Editing a minibinder against a type-4 uracil-DNA glycosylase

The target is a type-4 uracil-DNA glycosylase from Rhodospirillales: MTAEDWTRDELLAALTWQLDAGVDEAIGDIAIDSYQLSQKQSQVAQKASTPPQTVKPGAKAAAPTPPKVAAAKRVLQSFQKTLGEAQNLAGNAKSISELATALASFDGCALKKTAINTVFDPAPSQADLMIVMGAPRADEDREGKTVAGSNRKLLENMLTAIHLKIEEVYLSSCVFWRPPGDKKPTVNDLACCKPFIDRQIELISPKVLVLMGESTLRGLVDPDASLLRQRGKWMEYTPPNGESIPTIATFAPHMLLNTPRQKALAWQDLRAIKTKLS

The starting binder has 67 residues in three helices: MEELDELLEAMRKYVEEIRSPKDKEEKKEILEDFKDFMLMWVSDDPEERKELEKIKEEWKRVFERLA

At the site, binder helix 2 sets Phe37 and Met40 against target Trp267 and its neighbours. Glutamates on helix 1 pair with target Arg261 and Lys263, while Trp59 on helix 3 rests on target Leu15 and Leu19. All structures and binding outcomes here are computed, not measured. Each step edits the template, meaning the best design so far.

What does L4Y, an aromatic replacement early in helix 1, do?

Prediction: Binding is essentially unchanged, and the template stays. Binder Leu4 has no lasting contact, whereas tyrosine lies against target Arg8. The binder shifts, gaining packing on target Leu11 and Leu12 but losing the salt bridge from its Glu6 to target Arg261. These effects may cancel.

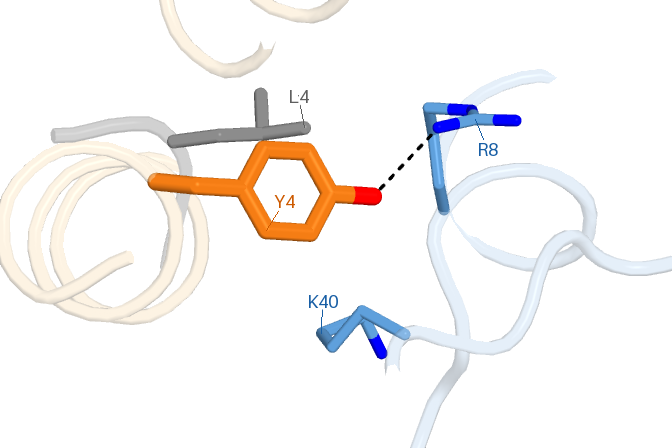
L4Y with target Arg8 and Lys40, showing the old side chain in gray, the new in orange and target residues in blue. Dashes in these pictures mark polar contacts in a single prediction; the description keeps to bonds found in a majority of the models.

How does V15I, which adds one carbon on helix 1, fare?

Prediction: It scores below the template. Binder Val15 only grazes target Leu11, while isoleucine meets Leu11, Ala14 and Leu15. But the binder moves, and its Tyr14 and Asp33 lose hydrogen bonds to target Trp267. The local packing may come at the expense of fit elsewhere.

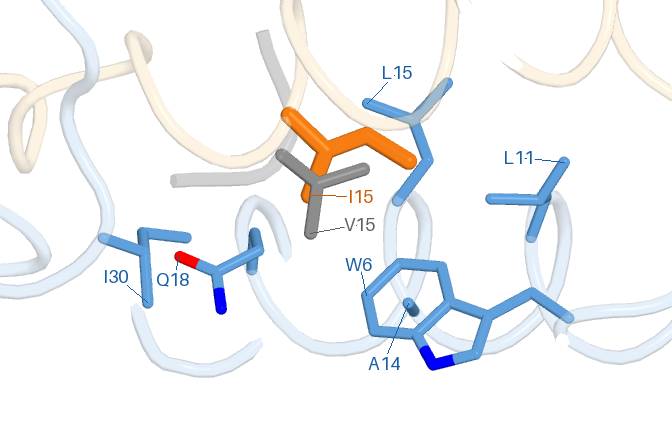
V15I with target Leu11, Ala14 and Leu15.

What if I18H puts a polar ring further along that helix?

Prediction: The edit is predicted to destabilize the complex. Neither residue holds a steady contact with the target. The pose changes and binder Tyr14 loses its hydrogen bond to target Trp267, but the contacts give no clear cause.

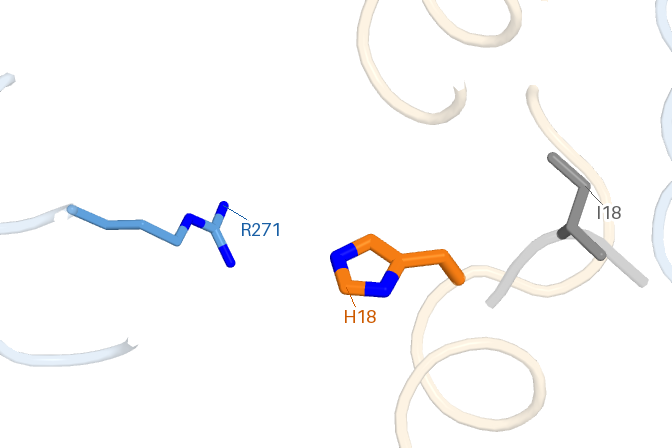
I18H with target Arg271, the old binder overlaid on the new pose.

What follows when V42A trims the loop after helix 2?

Prediction: Predicted binding is reduced. The backbone of binder Val42 hydrogen-bonds to target Lys263, which alanine merely brushes, and binder Glu6 loses its salt bridge. Branched valine may hold the loop in a shape that permits the backbone bond.

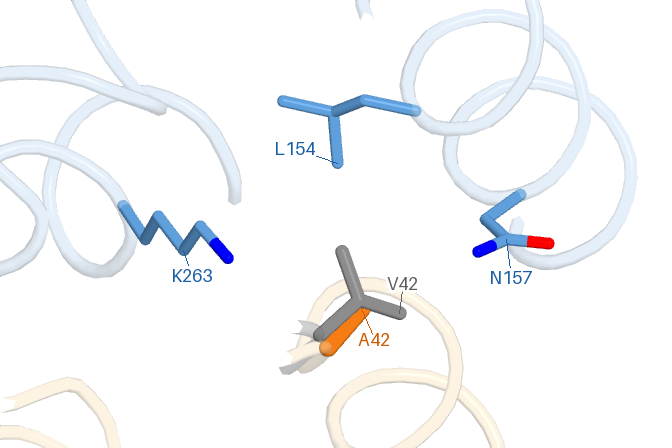
V42A with target Leu154, Asn157 and Lys263.

How does the site respond to M40Y, at the end of helix 2?

Prediction: This is a predicted loss. Binder Met40 nestles among target Met158, Lys263, Ala266, Trp267 and Leu270. Tyrosine keeps these partners except Ala266, and binder Asp33 lets go of target Trp267. Flexible methionine probably fits this largely nonpolar patch better than a rigid ring.

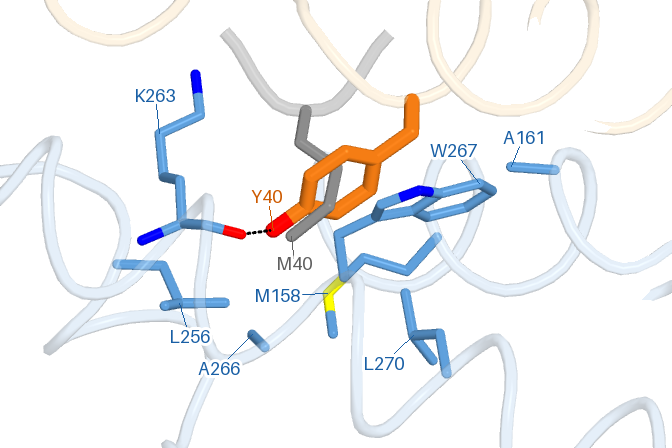
M40Y with target Met158, Lys263, Ala266, Trp267 and Leu270.

What happens when R19G removes the side chain at the end of helix 1?

Prediction: The variant scores below the template, which is still the starting design. Binder Arg19 leans on target Trp6, and glycine has no steady partner. Binder Tyr14 and Asp33 also lose their hydrogen bonds to target Trp267. Lost packing and a looser helix could both contribute.

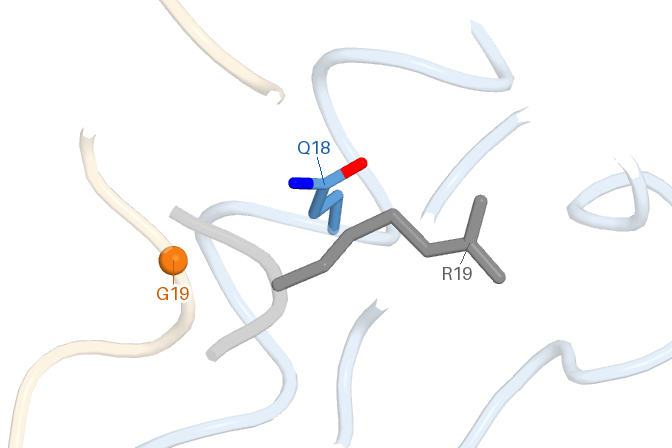
R19G with target Gln18, the old binder overlaid on the new pose.

What about A10E, a longer, acidic side chain on helix 1?

Prediction: It is predicted to stabilize the complex, and it joins the template. Binder Ala10 has no regular contact, but glutamate reaches target Ala264. In the shifted pose, binder Met11 meets target Leu11 and binder Lys27 hydrogen-bonds to target Gln18, so added reach and repositioning may explain the result. Binder Tyr14 loses its bond to target Trp267 here too, which suggests that bond is dispensable.

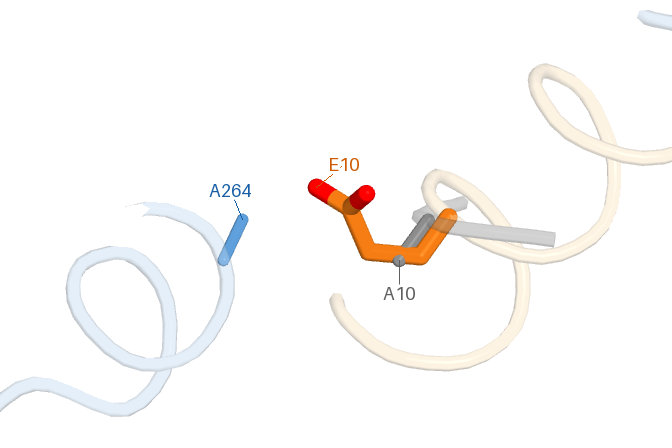
A10E with target Ala264.

What comes of D36L, which trades charge for hydrocarbon on helix 2?

Prediction: It scores level with the template and is not kept. Both residues lie against target Ala161 and Trp267, and leucine adds His163. As the binder shifts, helix 3 gains contacts while helix 1 sheds some, perhaps an even trade.

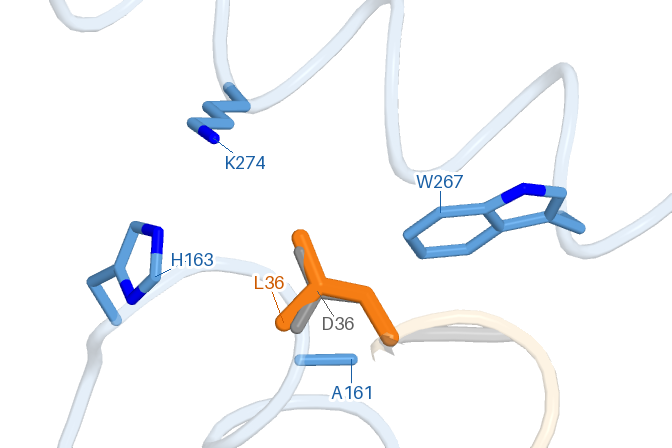
D36L with target Ala161, His163 and Trp267, the old binder overlaid on the new pose.

What if R12E reverses a charge on helix 1?

Prediction: Predicted binding is improved, and the edit is carried forward with A10E. Binder Arg12 hydrogen-bonds to the backbone of target Ala3, Glu4 and Trp6. Glutamate gives this up and settles against target Leu15. Binder Met1 and Leu4 now contact target Arg8, and binder Asp5 forms a salt bridge with it. Since Glu12 makes no salt bridge itself, the benefit plausibly comes from reseating the helix.

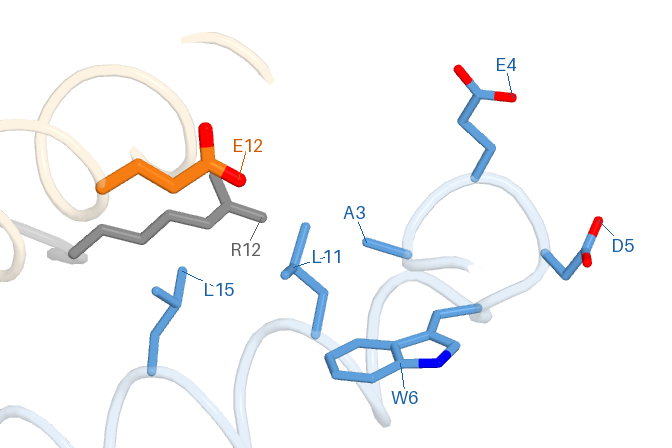
R12E with target Ala3, Glu4, Trp6, Leu11 and Leu15.

How does D36L fare on this template?

Prediction: Predicted binding is again about the same, so binder Asp36 stays. Leucine adds target His163 to the existing Ala161 and Trp267 contacts, with no change elsewhere. The position seems to tolerate either chemistry.

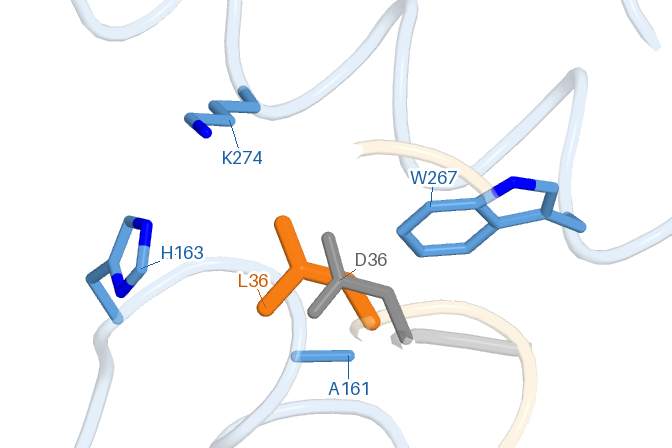
D36L with target Ala161, His163, Trp267 and Lys274.

What is the effect of S20N, in the loop after helix 1?

Prediction: The step brings a predicted loss and is set aside. Neither serine nor asparagine steadily touches the target, yet the pose changes, and binder Met1 and Leu8 part from target Arg8. The loop may help position helix 1 from a distance.

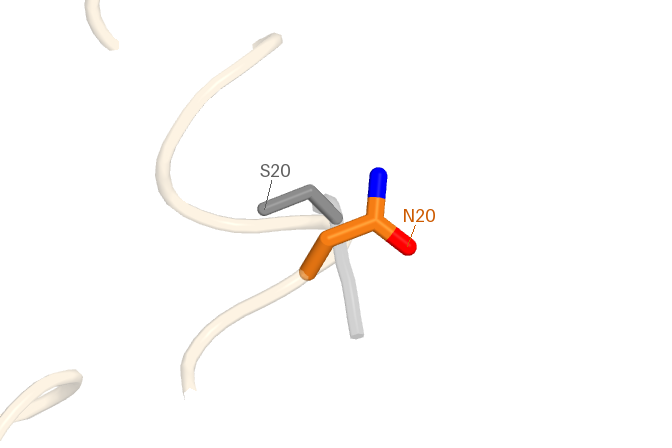
S20N, the old binder overlaid on the new pose, with no target residue near enough to draw.

What does W41F, a smaller ring just after helix 2, bring?

Prediction: It scores above the template and replaces it. Both rings rest on target Lys263, so the local contact does not explain the difference. With the binder repositioned, its Met11 reaches target Leu12 and its Glu17 reaches target Val44, though some other contacts lapse. The smaller ring may allow a better overall fit.

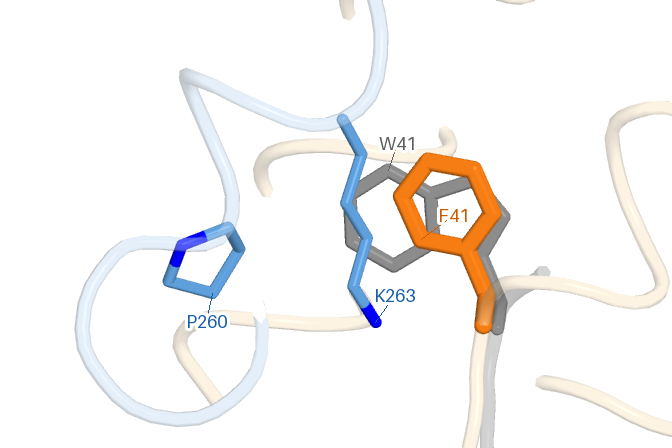
W41F with target Pro260 and Lys263.

What if E2A removes a charge at the start of helix 1?

Prediction: There is no clear predicted gain or loss, and the template stands. Binder Glu2 only skims target Asn258 and Pro260, and alanine skims Pro260. Contacts reshuffle elsewhere, but this side chain appears to contribute little.

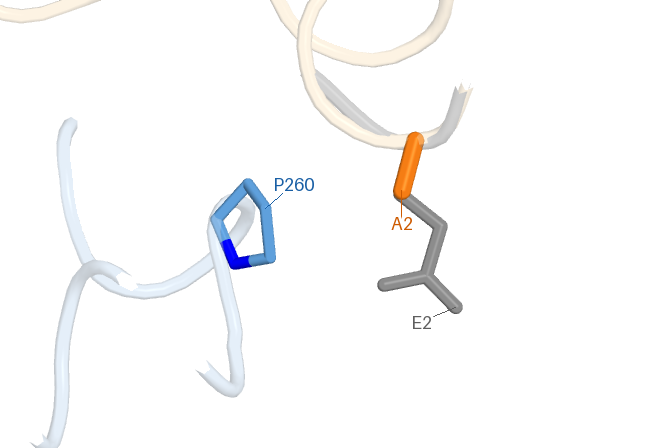
E2A with target Pro260, the old binder overlaid on the new pose.

And what of E10M, which puts a long, uncharged side chain on helix 1?

Prediction: Predicted binding holds steady, and binder Glu10 remains. In this template glutamate only brushes target Ala264, while methionine sits more fully against it. The tie suggests that charge is not what matters at this position.

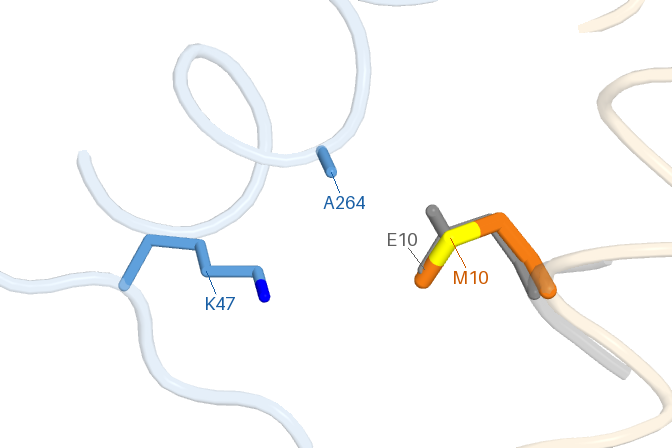
E10M with target Lys47 and Ala264.

The best design carries A10E, R12E and W41F, and its predicted binding is far better than at the start: MEELDELLEEMEKYVEEIRSPKDKEEKKEILEDFKDFMLMFVSDDPEERKELEKIKEEWKRVFERLA

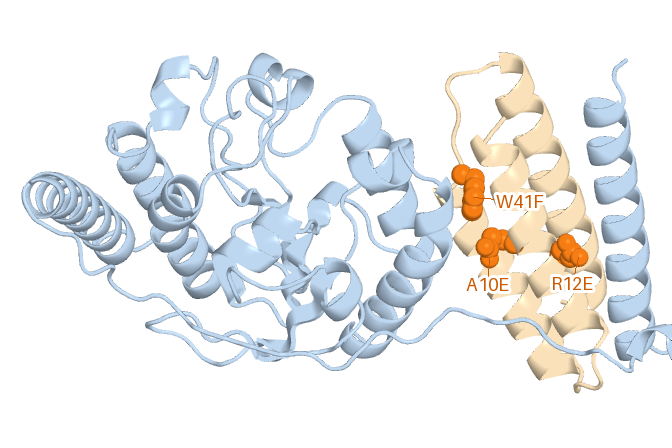
The final complex, with the target pale blue, the binder pale orange and the side chains that differ from the start as orange spheres.

What, then, does this target want from a binder? The predictions favor an anchor on binder helix 2, with flexible Met40 and aromatic Phe37 against target Trp267, and acidic Asp33 bonding to target Trp267 and Arg271. In the following loop, they prefer phenylalanine to tryptophan at 41 and valine to alanine at 42.

On helix 1, they favor glutamate over arginine at 12 and a longer side chain than alanine at 10. In the modelled complex, binder Glu3, Asp5 and Glu9 pair with target Lys263, Arg8 and Arg261, respectively. Nonpolar binder residues Leu8, Met11, Trp59 and Val62 cover the target's hydrophobic stripe from Leu11 to Val23, and binder Arg61 and Arg65 meet target Asp20 beside it.

The predictions disfavor tyrosine at binder position 40, isoleucine at 15, histidine at 18, glycine at 19 and asparagine at 20. An extra local contact is not enough to earn a predicted gain, and each favored edit comes with a change in how the whole binder sits.